# Mutating a nanobody against a YwpF-like protein

The target is a YwpF-like protein from Bacillales.

Target sequence: MKTFKLLQLEVQGQDLPLEDGVIINQENSRQSWLLEAFLTEDMNAFLTPLLEEQTVVHARAVISFPDNEPAPFELVVRAIKPIGERVSVLFSGKLVARRQQYAEQLLASLLAEDLSEEQLLTQFKTGMRNRPRL

Starting nanobody, numbered sequentially along the chain: QVQLQESGGGLVQAGGSLRLSCAVSGITVSALDFYWYRQAPGKQRELVAIIFRSGNTIYADSAKGRFTISRDNTKNTVYLQMDNLKPEDTAVYYCNAGGDSTDYWGQGTQVTVSS

The two are predicted to dock like this:
Amino acid sequence: MKTFKLLQLEVQGQDLPLEDGVIINQENSRQSWLLEAFLTEDMNAFLTPLLEEQTVVHARAVISFPDNEPAPFELVVRAIKPIGERVSVLFSGKLVARRQQYAEQLLASLLAEDLSEEQLLTQFKTGMRNRPRL
Amino acid sequence: QVQLQESGGGLVQAGGSLRLSCAVSGITVSALDFYWYRQAPGKQRELVAIIFRSGNTIYADSAKGRFTISRDNTKNTVYLQMDNLKPEDTAVYYCNAGGDSTDYWGQGTQVTVSS
């Protein structure tokens, strides 16, 4: 498992009032992630329905450094616990790479190689399926 | 000033058990997330277990089913119960508290598991 500082979190377009947070890459076969958002105030009207229905939500997280581009996640709310006037919210889910942005980066990487047309097509299809780090 | 002090390490035979303690002062143990890390000689420090301030827990695959992280608010202490110990568990174990602006670390406690 590896941990990262969670600096900002947007869920379904709603910025959460984050005081503190952590992202855990569980590094398991399911490629699952866990996020704790420690909020300055409750967000029960927004979060409780998501928890009760186990809704898969789209989220954007700023990780480690404030200037990092927000990373997209698909998350489910797992727990909401009030702690004094603050709230601990636990999410689980997966990191989602933007398909178009990744495709452009992958293609640029492959075009820099001396590949035949057939090799280029095969490696692009494989790369889009497997999403190797570029 | 937050301070963490680990204890309960030692030498144990494979299949044995140990309970590590992390005494916390300067803050209530329920106010922060607590982590157990370990570092074997020549290896990178690895995360073993987490207890969130919510009380939820997570374990590394190497620890699942054998280790249990817990806390006692009365004693202001975090524990790592380690059962069915293996030679691969030999490491220095560190208690860590994650929080607002700074991480807090203990000095570590040695665990040695003989075959």

All structures here are computer models, and their binding effects are predicted rather than measured.

1. We begin with F52Y in the binder's CDR2, where F52 rests against target residues I24, E36 and L90. Predicted affinity decreases sharply relative to the parent sequence, meaning the best design so far. The variant cannot be placed reliably on the target, so its contacts are unknown. Tyrosine adds only a hydroxyl, which suggests that this site has little tolerance for extra length or polarity. We keep F52.

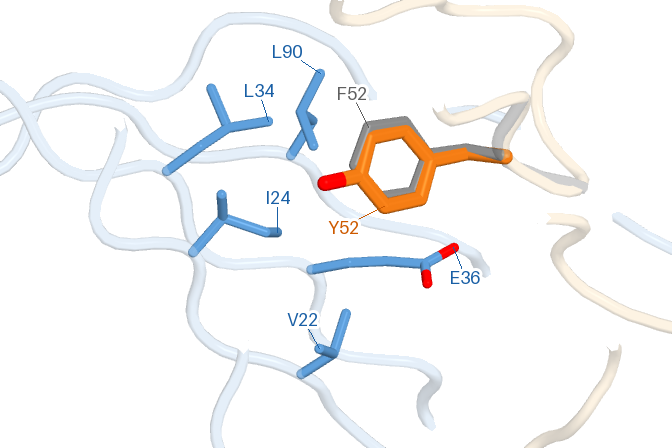
F52Y is shown beside target I24, E36 and L90, with the old side chain gray, the new one orange and target residues blue. Only one of the repeated predictions is pictured each time, with dashes for its possible hydrogen bonds; some don't hold up in repeat predictions, and the text doesn't count them.

2. Next comes R53Y, also in CDR2. Binder R53 forms salt bridges with target D20 and E36 and lies against F38 and I83. The variant's computed affinity sinks far below that of the parent sequence, and no dependable binding mode emerges. Tyrosine removes the positive charge and replaces a flexible chain with a rigid ring; either change could be responsible. R53 stays.

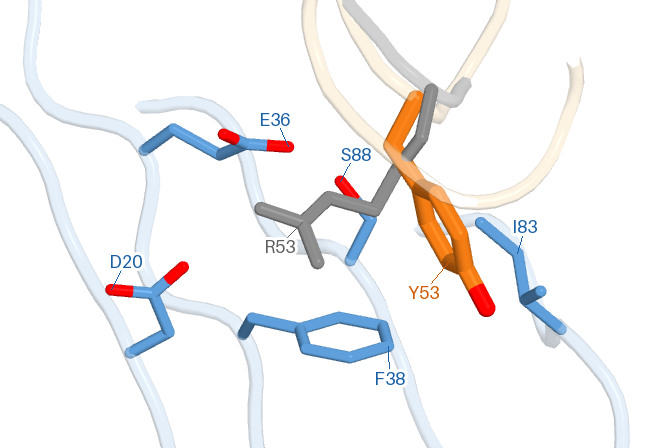
R53Y is shown among target D20, E36, F38 and I83.

3. This trial pairs Y35I in CDR1 with I58P in CDR2. Binder Y35 only grazes target T3 and V22, while I58 packs against target M1 and L34. The variant is predicted to lose much of its affinity, and its placement is uncertain. Proline may distort the backbone supporting a hydrophobic contact, but its effect cannot be separated from that of Y35I. Both mutations are dropped.

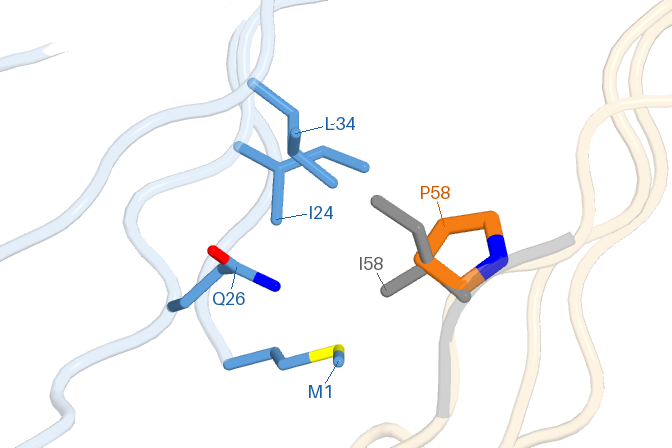
I58P appears with target M1, I24, Q26 and L34.

4. Now F52Y is combined with R53H, altering both the binder ring that meets target I24, E36 and L90 and the arginine that pairs with target D20 and E36. The expected effect on binding is to weaken it greatly. The model offers no trustworthy contacts to inspect. Since F52Y is already damaging alone, we learn little about histidine itself, and the parent sequence stands.

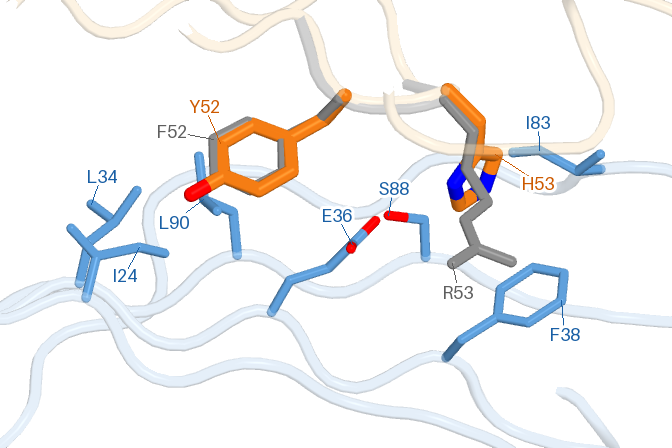
F52Y and R53H are drawn with target I24, E36, F38, I83 and L90.

5. R53S puts a short polar side chain in place of the binder arginine that reaches target D20, E36, F38 and I83. In this variant, the modelled interaction is severely weakened, with no convincing arrangement of the two proteins. Serine probably supplies neither the charge pairing nor the nonpolar surface of arginine's long chain. We retain R53.

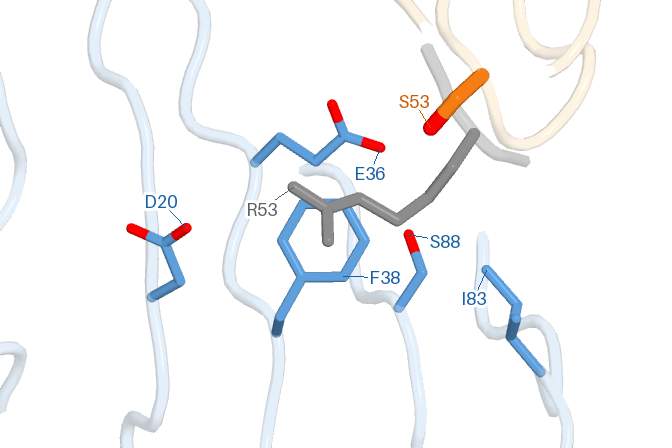
R53S is shown near target D20, E36, F38 and I83.

6. F52R brings a positive charge to the binder position that touches target I24, E36 and L90. The model estimates that this greatly diminishes binding, and it cannot settle on an orientation. Although arginine could in principle pair with E36, the neighboring isoleucine and leucine probably favor a flat hydrophobic ring. A nearby opposite charge is only part of a residue's environment. The mutation is discarded.

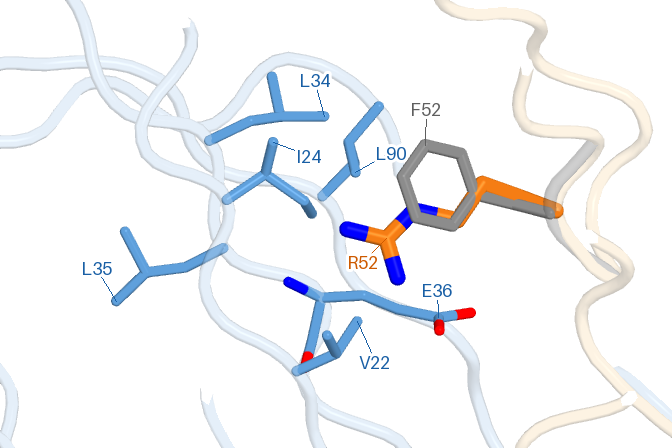
F52R appears beside target V22, I24, L34, E36 and L90.

7. R53W and S54D change adjacent CDR2 residues. Binder R53 contacts target D20, E36, F38 and I83, while S54 sits against target K81 and shares a backbone hydrogen bond with it. Predicted affinity decreases steeply from that of the parent sequence. The geometry is too uncertain to show whether the new aspartate reaches K81. Tryptophan may be too bulky, though either mutation could cause the loss, and neither is kept.

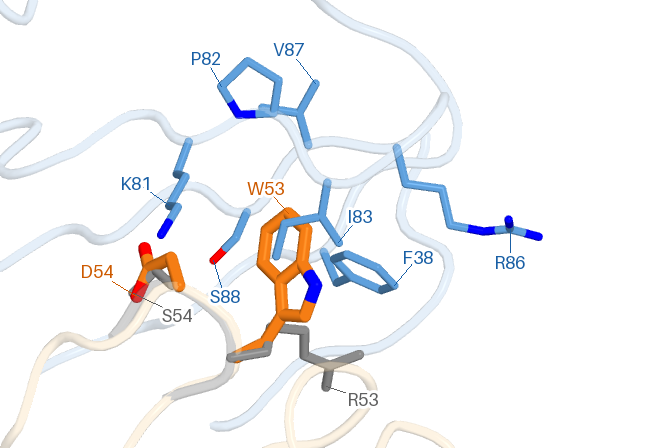
R53W and S54D are shown with target F38, K81, I83 and S88.

8. Here F52V accompanies G99D in CDR3. Binder F52 leans on target I24, E36 and L90, whereas G99 has no consistent target contact. The variant's expected affinity falls far below that of the parent sequence, and its interface is unresolved. Valine may be too short to cover the ring's patch, and replacing glycine may restrict the CDR3 backbone. The trial cannot distinguish these explanations. We drop both.

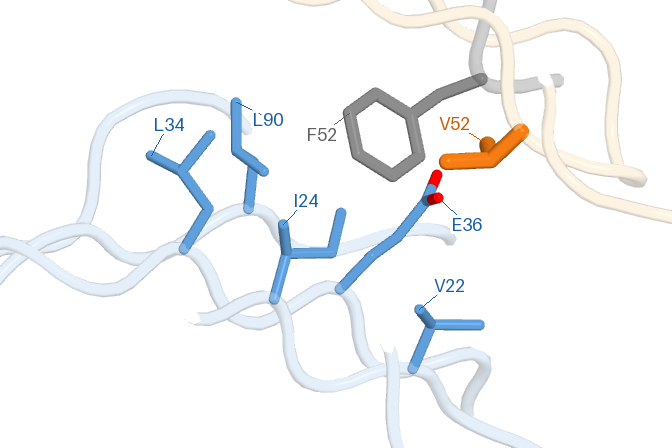
F52V is drawn with target V22, I24, L34, E36 and L90.

9. N56I and Y59M both lie in CDR2. Binder N56 rests on target L90, and Y59 just brushes target M1. This variant gains predicted affinity and becomes the parent sequence. I56 still meets L90, and M59 remains only lightly in touch with M1. Elsewhere, binder Y35 settles against target T3. Target K81 loses its backbone hydrogen bond with binder S54, but also its proximity to the like charge of binder R71. Isoleucine plausibly suits a leucine neighbor better than polar asparagine does, although the gain belongs to the pair of mutations.

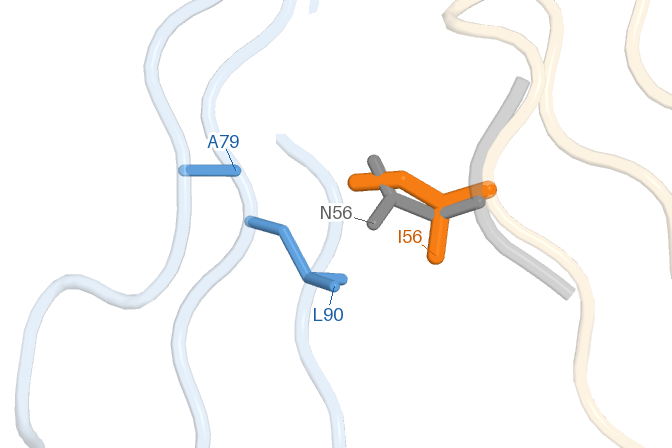
N56I is shown next to target A79 and L90.

10. With I56 and M59 in place, S54H enlarges the binder serine that lies against target K81. Its computed effect is to weaken binding substantially, leaving no reliable picture of the complex. Histidine may crowd a spot that accommodates serine, or disturb the turn that positions binder F52 and R53. S54 stays.

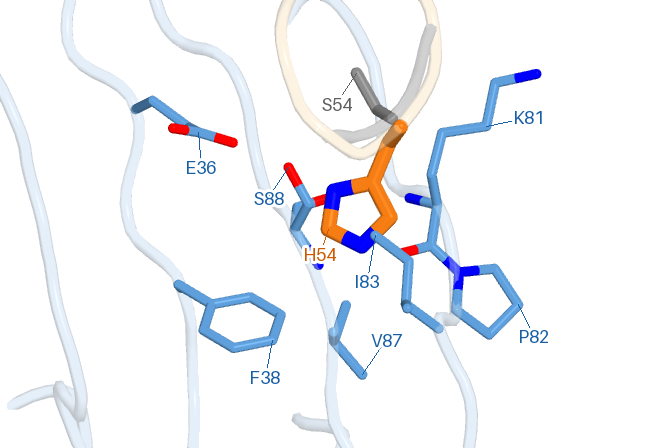
S54H appears among target F38, K81, I83 and S88.

11. F52Q replaces the binder ring contacting target I24, E36 and L90 with a flexible amide. In this variant, the predicted interaction is much weaker, and the binder's position is undetermined. Glutamine can form hydrogen bonds, but it probably cannot replace the broad nonpolar face of phenylalanine. The parent sequence is unchanged.

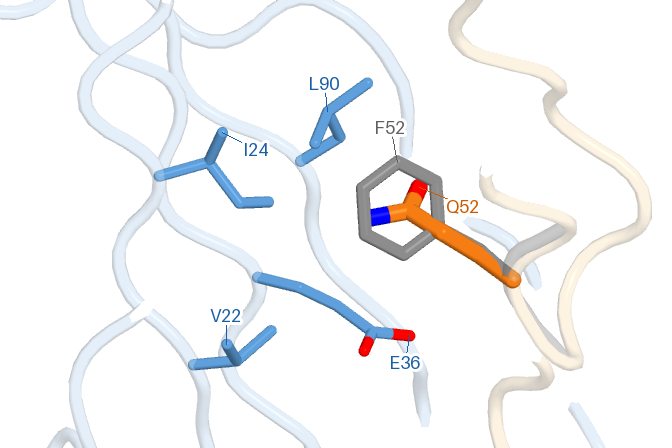
F52Q is shown with target V22, I24, E36 and L90.

12. F52L and R53L put leucine at both binder positions. F52 touches target I24, E36 and L90; R53 bridges to target D20 and E36 and lies along F38 and I83. The model estimates that the pair strongly diminishes binding. L52 keeps I24 and E36 but loses L90, while L53 retains only F38. Binder Y35 also loses its packing against target T3. Hydrophobic character alone seems insufficient without a matching shape, though we cannot apportion the loss. Neither leucine is carried forward.

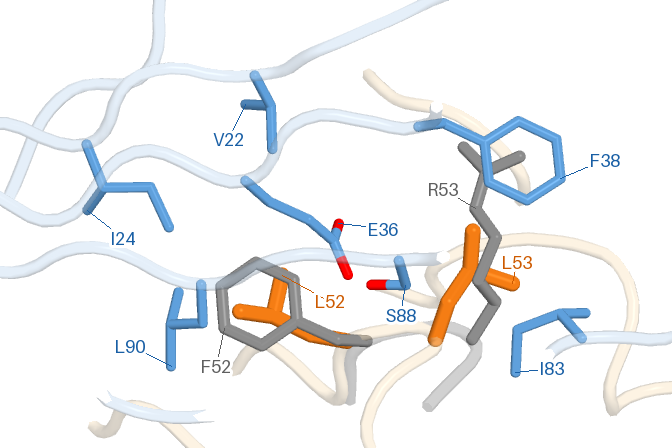
F52L and R53L are drawn beside target I24, E36, F38, I83 and L90.

13. L32Y in CDR1 is tested with R53I. Binder L32 makes no persistent target contact, while R53 engages target D20, E36, F38 and I83. Predicted affinity is roughly maintained. Y32 likewise has no steady partner, and I53 gives up the salt bridges but keeps both F38 and I83. Binder F52 now also meets target L34, I58 meets target Q26, and S101 gains a backbone hydrogen bond with target D20, while Y35 loses its packing on target T3. The charge at position 53 therefore appears dispensable in this setting, perhaps because the packing survives and other contacts compensate. L32Y may also contribute. With no clear gain, we keep the parent sequence.

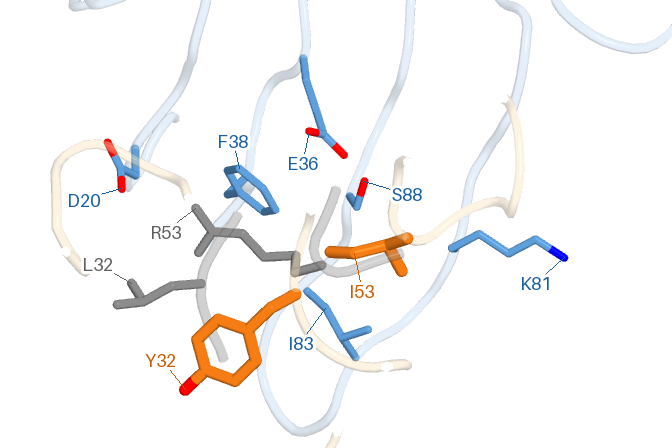
R53I and L32Y are shown with target D20, E36, F38 and I83.

14. D100I changes a CDR3 aspartate that only skims target K5. The variant's computed affinity rises above that of the parent sequence, so it becomes the new parent. I100 makes backbone hydrogen bonds with target K5 and D20 and nestles against L6, L7 and D20, although binder Y35 no longer packs against target T3. Removing a negative charge near D20 may let the loop approach, while isoleucine supplies nonpolar surface for the leucines. Here the gain traces to a single mutation.

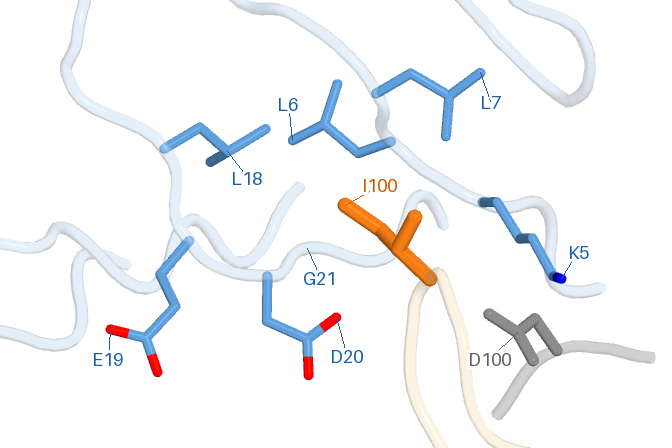
D100I appears alongside target K5, L6, L7 and D20.

15. R53G is paired with I100P. In the current parent, binder R53 contacts target F38 and I83 and forms a salt bridge with D20. Binder I100 lies against target L6, L7 and D20, with backbone hydrogen bonds to K5 and D20. The expected effect is to weaken binding drastically, and no credible complex results. Glycine has no side chain to pack, and proline has no backbone NH to donate, so both sites may suffer. We discard the pair.

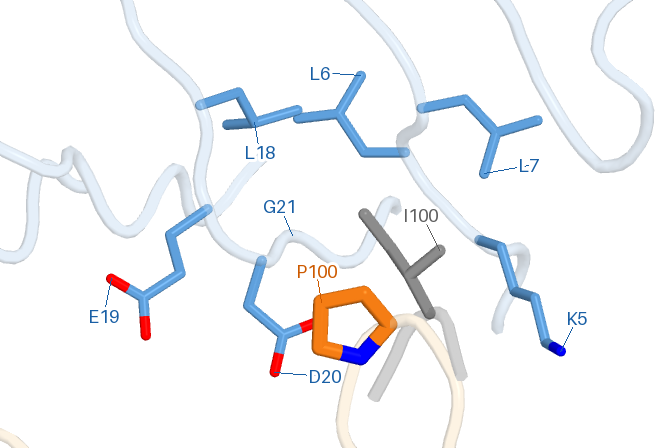
I100P is drawn with target K5, L6, L7 and D20.

16. D33K in CDR1 and G99K in CDR3 add positive charge. Binder D33 sits near the similarly charged target E36, and G99 now lightly touches target K5 and D20. The predicted effect is a large weakening of binding, with the variant's placement left in doubt. Reversing D33 could in principle relieve repulsion, but lysine at 99 might strain the loop or repel K5. The contacts do not settle the cause, and neither mutation is kept.

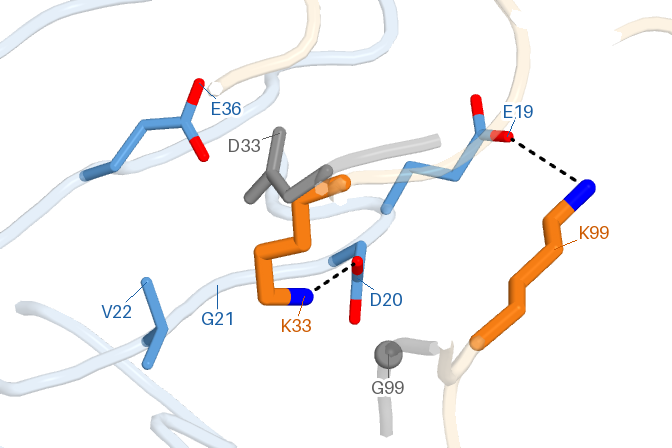
D33K and G99K are shown near target E19, D20, V22 and E36.

The best design carries N56I, Y59M and D100I. It is predicted to bind far better than the starting nanobody, and its interface is modelled with confidence.

Final sequence: QVQLQESGGGLVQAGGSLRLSCAVSGITVSALDFYWYRQAPGKQRELVAIIFRSGITIMADSAKGRFTISRDNTKNTVYLQMDNLKPEDTAVYYCNAGGISTDYWGQGTQVTVSS

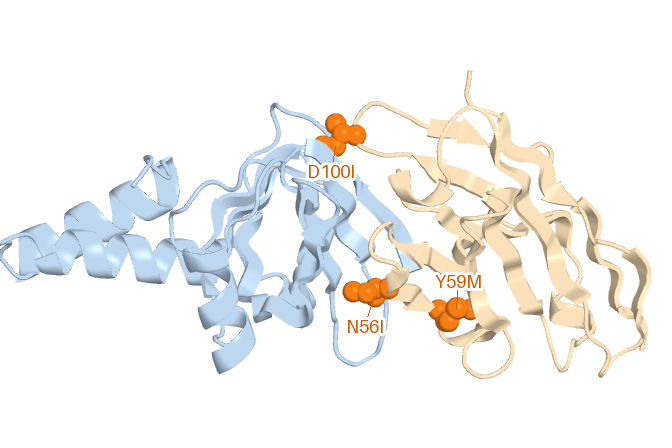
The final complex is shown with the target pale blue, the binder pale orange and the side chains from N56I, Y59M and D100I as orange spheres.

For this target, the predictions favor closely fitted hydrophobic contacts from CDR2, supported by a foothold in CDR3. At binder position 52, they favor phenylalanine against target I24, E36 and L90; every variant replacing it fares far worse. Position 53 appears to need a side chain that fits against both target F38 and I83. Arginine does so while pairing with D20, and isoleucine is tolerated alongside L32Y. Position 54, beside target K81, does best as a small serine among the residues tried.

Around this core, the predictions favor isoleucine at binder position 100, covering target L6 and L7 with backbone hydrogen bonds to K5 and D20. They also favor isoleucine at 56, against target K81 and L90, though it is tested only together with M59. Binder L47, I50 and I58 supply further nonpolar contacts across target M1, I24 and L34.

The predictions argue against polar or charged replacements at binder position 52, tyrosine or serine at 53, and histidine at 54. Proline at 58 or 100 and added charge at 99 also look risky, although that evidence comes only from paired mutations. Overall, they favor matching shape and nonpolar surface over adding a charge simply because an opposite one lies nearby.